# Nanobody mutations against a Propionispira MarR regulator

Target, a MarR-family DNA-binding transcriptional regulator from Propionispira (possibly one domain of it): MIIIKPIGFIIKLINDSIVAQVNLFLKPYEVTLRQLRILGYLHDNKDKLVTQKELEEELQVSHPTVVGILKRLEKKGLIQTFLNPNKKTMKIVTLIEYEAELFKNINQEKEKFENKLLTGFTDDEKAQLEEFLIRLHRNVNS

Starting nanobody (VHH): DVQLQESGGGLVQAGGSLRLSCAASGSIDSLNIVGWWRQAPGKEREFVARINRSGSTGLADSVKGRFTISIDSAENTLALQMNRLKPEDTAVYYCFAVRGDDYWGQGTQVTVSS

Here is the predicted structure of the unmutated complex.
């Protein structure tokens, strides 16, 4: 008798493995995946003022979680916060250091992971897989 | 405690250029963020431009392609080159810096006549 694992459990196993490999890759940079998401958002939005509330909303991260992440990033000297001069209850978050090599290496590593994940798939299989995964994601959120 | 002093403001005709400078007490390269904000009469302060320690710049959409921000480490100054000025650029321009606390200059008036 072959034991068939539910699709949701297989998805969990895949995600756990991906997260573990990403965190291992990030270890020399001394940043977590959560910290990297904030740094990346600040990098991509350098031409505007990014608020703490915007980070909470765009990254779907709770207020206490964002506060904790920002404190750690500030202690590392990677970001700086200051108050909006027009509304002193609004905290602005700005990137102090831009590590071009970190973001370049992360993009290369993302490509490596994607290629490894899809090893042995044809282009048609990749397209079908993407469609099915999007459908699953829609079903879970409905 | 960082002291900031702006210079280079004045009256200019539309289409003209001005260069604002900001001198900092102490090394400008030690500041985490430096930049410019402006305030037109009856309006809130508006972000104009910033530059961080890595040299990465950000400019507000209203000034992109017309304004350039730079640091001159040898002169220990922050500069804002303002080209193709419009009447709506009329404002008091403030030099701004952050190193733990935020610091502001006294402002310099820029007036663009039509």
């Amino acid at each position: 008798m072959i034991i068939i694992k539910p699709i949701g459990f297989i998805i969990k196993l895949i995600n756990d493995s991906i997260v573990a490999q990403v965190n291992l890759f990030l270890k020399p940079y001394e940043v977590t995946l959560r910290q990297l998401r904030i740094l990346g958002y600040l990098h991509d939005n350098k031409d505007k003022l990014v608020t703490q509330k915007e980070l909470e909303e765009e990254l779907q991260v709770s207020h206490p979680t964002v506060v904790g992440i920002l404190k750690r990033l500030e202690k590392k000297g990677l970001i700086q916060t200051f108050l909006n001069p027009n509304k002193k209850t609004m905290k602005i978050v700005t990137l102090i250091e831009y590590e071009a090599e970190l973001f370049k290496n992360i993009n290369q590593e993302k490509e490596k992971f994607e290629n490894k994940l899809l090893t042995g798939f044809t282009d048609d299989e990749k397209a079908q897989l993407e469609e099915f995964l999007i459908r699953l994601h829609r079903n879970v959120n409905s | 405690d960082v002291q900031l002093q702006e210079s280079g403001g004045g009256l200019v005709q539309a289409g003209g250029s001005l260069r604002l400078s900001c001198a900092a007490s102490g090394s400008i390269d030690s500041l985490n963020i430096v930049g410019w904000w402006r305030q037109a009469p009856g309006k809130e302060r508006e972000f104009v431009a910033r530059i961080n320690r890595s040299g990465s710049t950000g400019l507000a959409d209203s000034v992109k392609g017309r304004f350039t921000i730079s640091i001159d480490s040898a002169e220990n100054t922050l500069a804002l080159q303002m080209n193709r000025l419009k009447p709506e650029d009329t404002a008091v321009y403030y030099c701004f810096a952050v190193r733990g606390d935020d610091y502001w200059g006294q402002g310099t008036q820029v007036t663009v006549s039509s």

The site centres on target strands carrying Gln80, Phe82 and Thr94, bordered by loops at Lys46–Leu49, Asn84–Asn86 and Ile96–Tyr98. The binder's CDR1 and CDR3 lie against the strands, CDR2 reaches the Lys46 and Ile96 loops, and its framework meets target Asp47, Leu49, Pro85 and Asn86. Residues are numbered sequentially along each chain, not by an antibody scheme. All structures and binding outcomes here are computed, and none is measured.

## The strand face and the Ile96 loop

The first mutant changes binder Val98 to Gln in CDR3, where the valine rests against target Gln80 and Phe82. This is predicted to destabilize the complex severely, so the starting design remains the current lead. No reliable pose emerges. A likely reason is that a longer, polar side chain is a poor substitute for a compact hydrocarbon beside an aromatic ring.

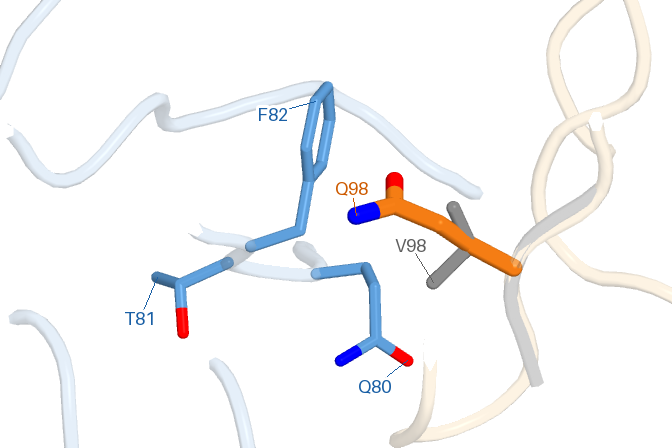
Binder Val98 to Gln overlaid on the lead's pose, with the old side chain gray, the new one orange, and target Gln80, Thr81 and Phe82 blue. Only one of the repeated predictions is pictured each time, with dashes for its possible hydrogen bonds; the text goes by what most predictions agree on, which may be fewer bonds.

In CDR2, Asn52 to Leu replaces an amide that hydrogen bonds to the backbone of target Leu95 and Ile96 and leans on Ile96. The predicted destabilization is large, and the mutant cannot be placed with confidence. Leucine is similar in size, but its side chain forms no hydrogen bonds, which may leave the target backbone without a partner.

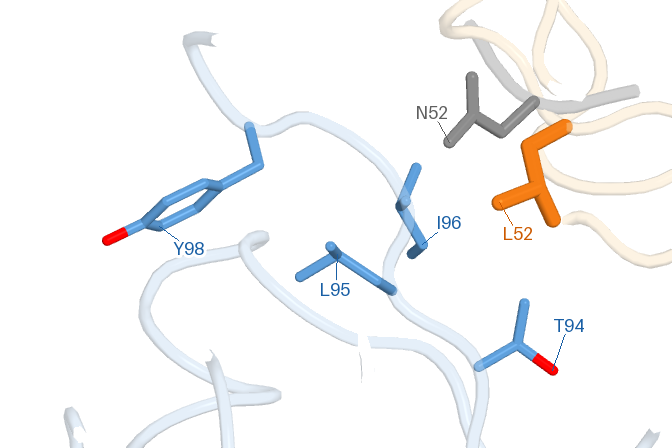
Binder Asn52 to Leu beside target Thr94, Leu95, Ile96 and Tyr98.

Binder Ser54 to Asn alters a nearby residue that touches target Tyr98. The mutation is predicted to stabilize the complex and is carried forward. Asn54 contacts target Ile96 and Glu97 and makes a backbone-to-backbone hydrogen bond with Ile96. CDR1 also gains packing on target Gln80 and Phe82, while some contacts with target Asp47 are lost, as is binder Asn52's packing on Ile96. The larger side chain probably seats CDR2 better along the target loop.

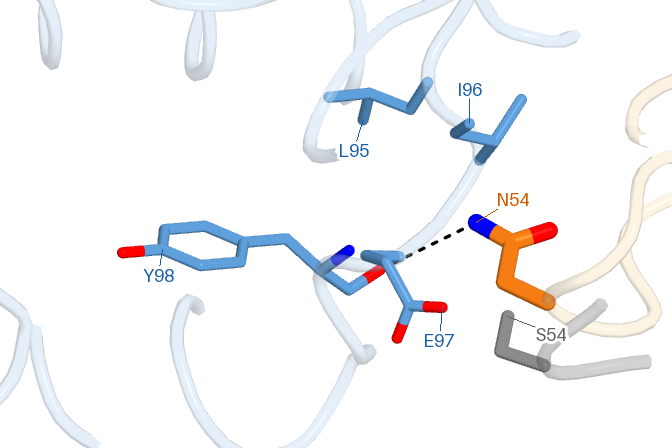
Binder Ser54 to Asn with target Leu95, Ile96, Glu97 and Tyr98.

A double mutant takes that new Asn54 to Trp and binder Asp102 to Trp. In the current lead, Asp102 of CDR3 hydrogen bonds to the backbone of target Leu83. Together the mutations are predicted to destabilize the complex greatly, and they yield no dependable pose. The bulky rings may crowd the interface or disrupt its hydrogen bonds, but neither can be blamed individually.

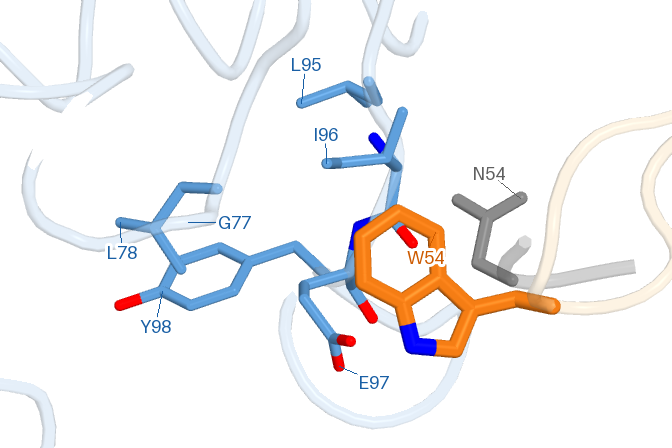
Binder Asn54 to Trp overlaid on the lead's pose, near target Gly77, Leu78 and Leu95 through Tyr98.

## Around the Lys46 loop, and CDR1

Binder Arg50 to Lys keeps the positive charge of a CDR2 residue that hydrogen bonds to the backbone of target Lys46. The complex is predicted to be less stable, and arginine stays. Lysine retains the bond and adds contact with target Leu49. However, binder Asn52 loses a hydrogen bond to target Thr94, and binder Arg53 loses both its packing on target Ile96 and its salt bridge to Glu97. The cost seems to come from a shift elsewhere in CDR2.

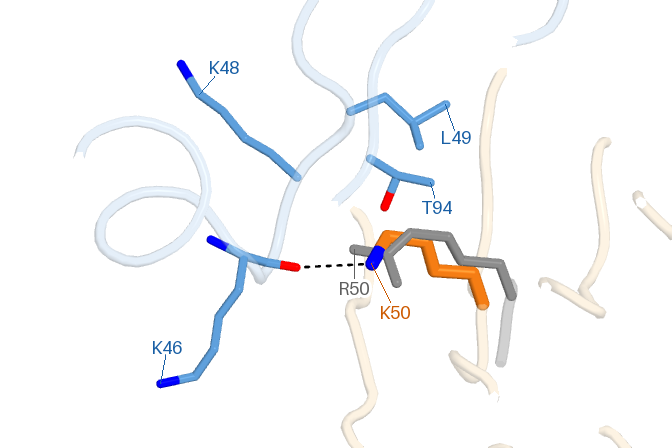
Binder Arg50 to Lys among target Lys46, Lys48, Leu49 and Thr94.

Binder Leu59 to Tyr puts an aromatic ring at a position that only grazes target Asp47. Predicted stability is essentially unchanged, so the current lead keeps leucine. Tyrosine also just brushes Asp47, suggesting that this side chain has little to engage. Farther away, binder Asp102 loses its bond to target Leu83 without evident penalty.

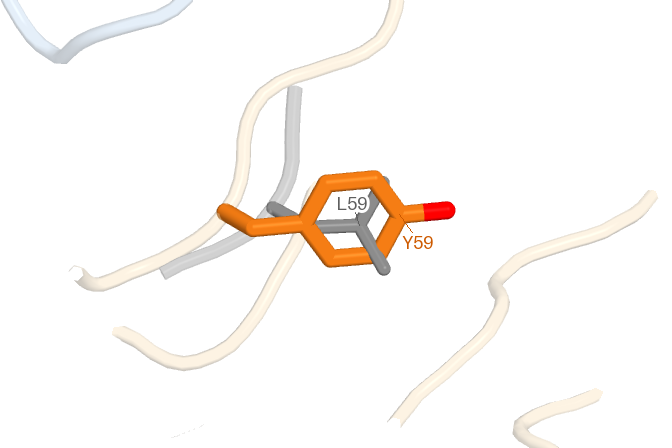
Binder Leu59 to Tyr, with no target residue close enough to be drawn.

The next mutant pairs Ile33 to Val in CDR1 with Thr57 to Ile in CDR2. Ile33 lies against target Gln80, Phe82 and Thr94, whereas Thr57 scarcely reaches target Lys46 and Asp47. The pair is predicted to stabilize the complex, and both mutations enter the current lead. Val33 keeps the Gln80 and Phe82 contacts but gives up Thr94, and Ile57 remains peripheral. These contacts do not explain the gain, and neither mutation can be credited alone.

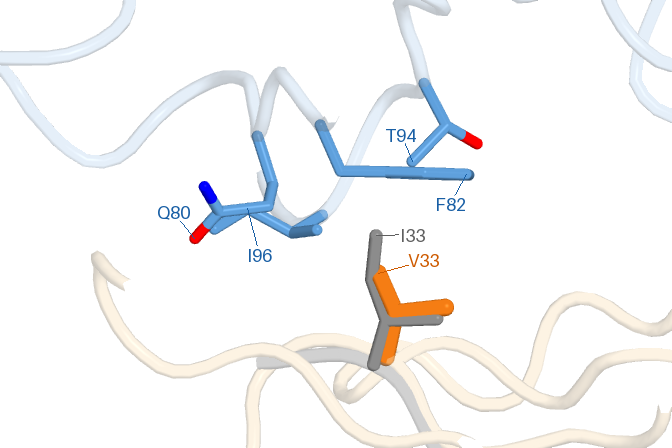
Binder Ile33 to Val facing target Gln80, Phe82, Thr94 and Ile96.

Binder Gly58 to Leu adds a side chain where CDR2 makes only glancing contact with target Lys46 and Asp47. The prediction is a more stable complex, and this mutant becomes the current lead. Leu58 settles against target Asp47, Lys48 and Leu49, and binder Arg53 gains a hydrogen bond to the backbone of target Gly77. Binder Trp37 loses contact with target Leu49, and binder Arg50 its bond to target Lys46. Replacing glycine may help by filling a gap, stiffening the backbone, or both.

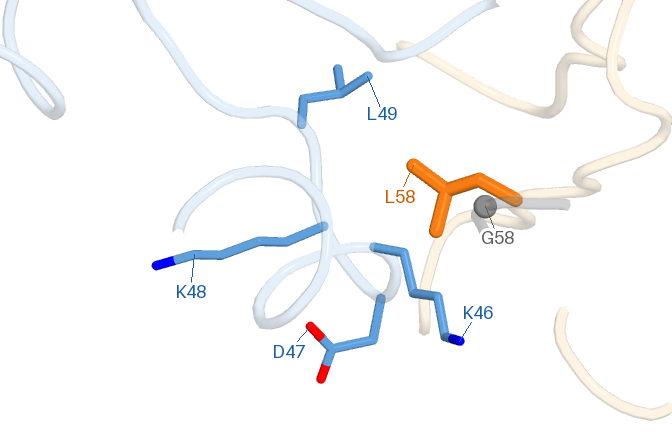
Binder Gly58 to Leu alongside target Lys46, Asp47, Lys48 and Leu49.

## The Phe82 patch and the Leu95 backbone

Binder Val98 to Leu lengthens the nonpolar side chain lying on target Gln80 and Phe82. It is predicted to destabilize the complex and is not kept. Leucine holds both contacts, and binder Trp37 now reaches target Phe82. Yet binder Val33 comes away from Gln80 and Phe82, and binder Asn52 no longer packs against target Thr94. The extra length plausibly displaces neighbours that share this surface.

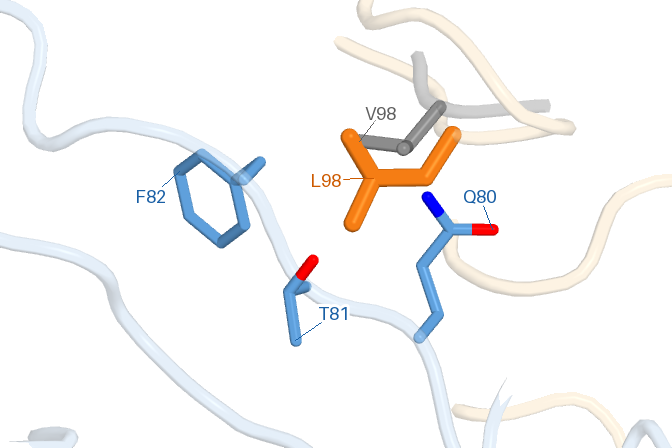
Binder Val98 to Leu over target Gln80, Thr81 and Phe82.

Binder Asn54 to Ser restores the starting residue. In the current lead, the asparagine hydrogen bonds to the backbone of target Leu95 and Ile96 and touches Ile96, Glu97 and Tyr98. Reverting is predicted to destabilize the complex, so Asn54 stays. Serine makes no consistent target contact, while binder Asn52 loses its hold on target Thr94 and binder Arg53 its bond to target Gly77. This suggests that Asn54 also helps position its neighbours.

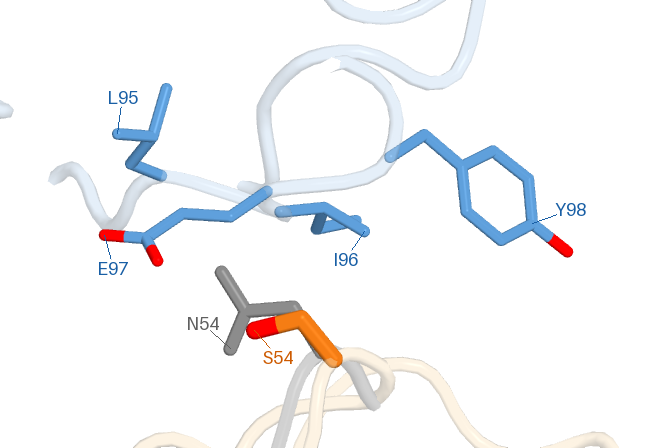
Binder Asn54 to Ser with target Leu95, Ile96, Glu97 and Tyr98.

Binder Val33 to Lys introduces a charge where CDR1 meets target Gln80 and Phe82. A sharp destabilization is predicted, with no trustworthy pose to inspect. Isoleucine and valine both fit here, so the likely problem is forcing a long, charged side chain into a space suited to a branched hydrocarbon.

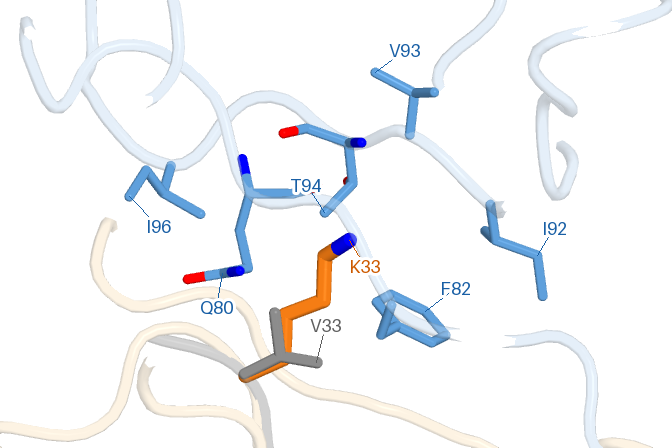
Binder Val33 to Lys overlaid on the lead's pose, near target Gln80, Phe82, Ile92, Thr94 and Ile96.

Binder Asn52 to Tyr replaces a residue that now fits against target Thr94 and hydrogen bonds to both Thr94 and the Leu95 backbone. The mutation is predicted to destabilize the complex strongly, and the binding geometry becomes uncertain. Tyrosine can form hydrogen bonds, but its hydroxyl probably sits too far out on a bulky ring to stand in for the amide.

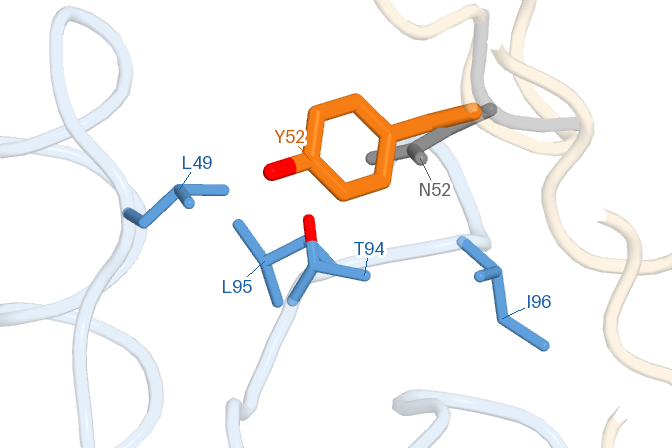
Binder Asn52 to Tyr overlaid on the lead's pose, with target Leu49, Thr94, Leu95 and Ile96.

Another mutant combines binder Arg53 to Tyr with Asn54 to Val. Arg53 bonds to the backbone of target Gly77, rests on Ile96 and forms a salt bridge with Glu97, while Asn54 runs along target Leu95 through Tyr98. The complex is predicted to be far less stable, and the current lead stands. No convincing pose is found. Losing the charge pair and the amide could both matter, but their effects cannot be separated.

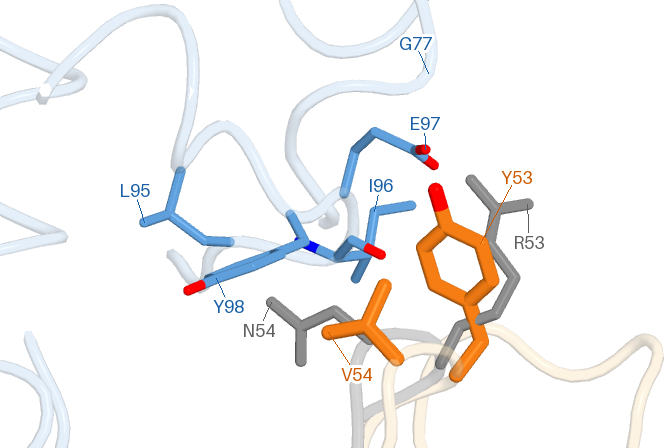
Binder Arg53 to Tyr and Asn54 to Val overlaid on the lead's pose, with target Gly77 and Leu95 through Tyr98.

## CDR2 between the Lys46 and Ile96 loops

Binder Leu58 to Ala trims the side chain lying against target Asp47, Lys48 and Leu49. Predicted stability stays about level, and leucine is retained. Alanine still touches Asp47 and Lys48. Binder Trp37 regains target Leu49, and binder Arg50 bonds to target Thr94 and the Lys46 backbone, although binder Arg53 loses its bond to target Gly77. A methyl group appears sufficient here, perhaps because neighbours compensate.

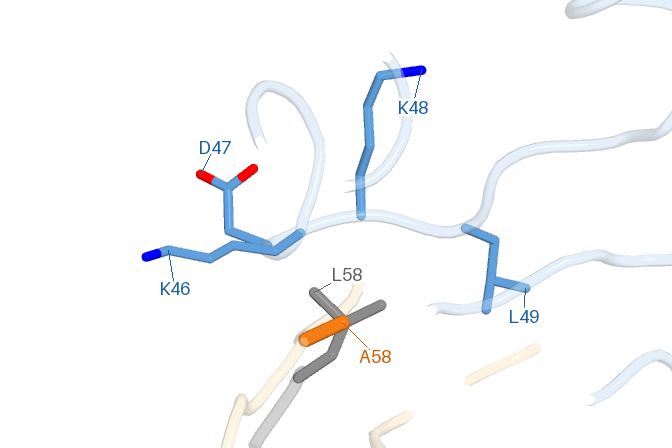
Binder Leu58 to Ala alongside target Lys46, Asp47, Lys48 and Leu49.

Binder Asn52 to Asp swaps the amide bonded to target Thr94 and the Leu95 backbone for a similarly shaped carboxylate. This is predicted to destabilize the complex severely. Asp52 hardly reaches target Leu95 and Ile96. Binder Val33 loses target Phe82 and binder Arg53 loses target Gly77 and Ile96, though binder Trp37 picks up target Leu49. A carboxylate cannot donate a hydrogen bond to a backbone carbonyl, and nearby target Glu97 may repel it.

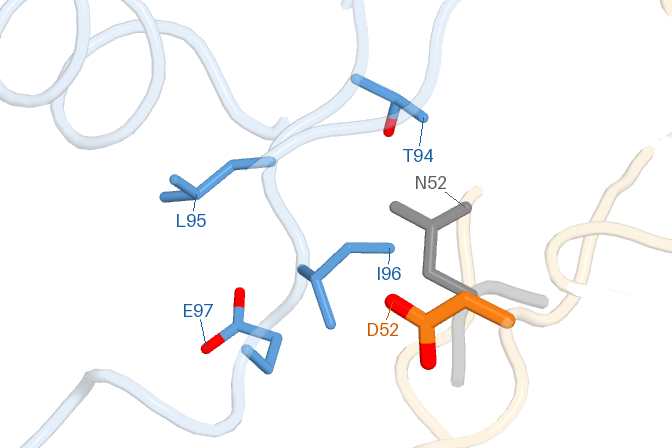
Binder Asn52 to Asp beside target Thr94, Leu95, Ile96 and Glu97.

## The whole interface

The best design overall carries Ile33 to Val, Ser54 to Asn, Thr57 to Ile and Gly58 to Leu: DVQLQESGGGLVQAGGSLRLSCAASGSIDSLNVVGWWRQAPGKEREFVARINRNGSILLADSVKGRFTISIDSAENTLALQMNRLKPEDTAVYYCFAVRGDDYWGQGTQVTVSS

Its complex is predicted to be far more stable than the starting one, with moderate confidence in the modelled interface.

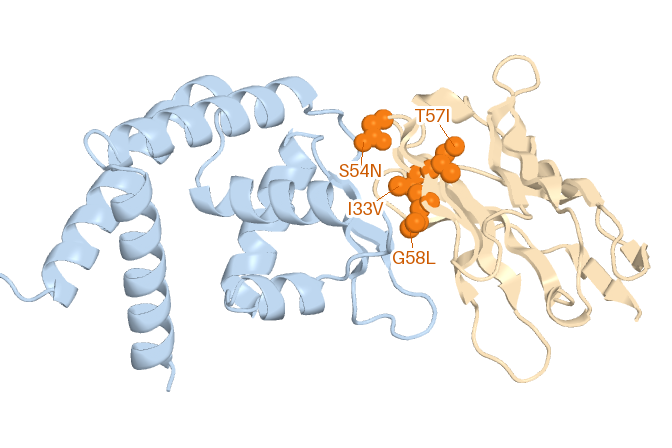
The final complex, with the target pale blue, the binder pale orange and side chains that differ from the start as orange spheres.

The predictions favor small, neutral amides at binder positions 52 and 54, hydrogen bonding along target Thr94 to Ile96. Asn52 is especially demanding, since Leu, Tyr and Asp all carry large predicted penalties. Binder Arg53 supplies a salt bridge to target Glu97, though it is never mutated alone, and arginine is preferred to lysine at binder position 50.

Over target Gln80 and Phe82, the predictions favor compact, branched, nonpolar side chains, with valine serving at binder positions 33 and 98. Beside the target's Lys46 loop, leucine at binder position 58 is preferred to glycine, and alanine does about as well. Binder Leu59 tolerates tyrosine, and the framework contacts are untested. The changes to avoid are a long, charged residue at binder position 33, a longer side chain at 98 (especially a polar one), and loss of either amide at 52 and 54.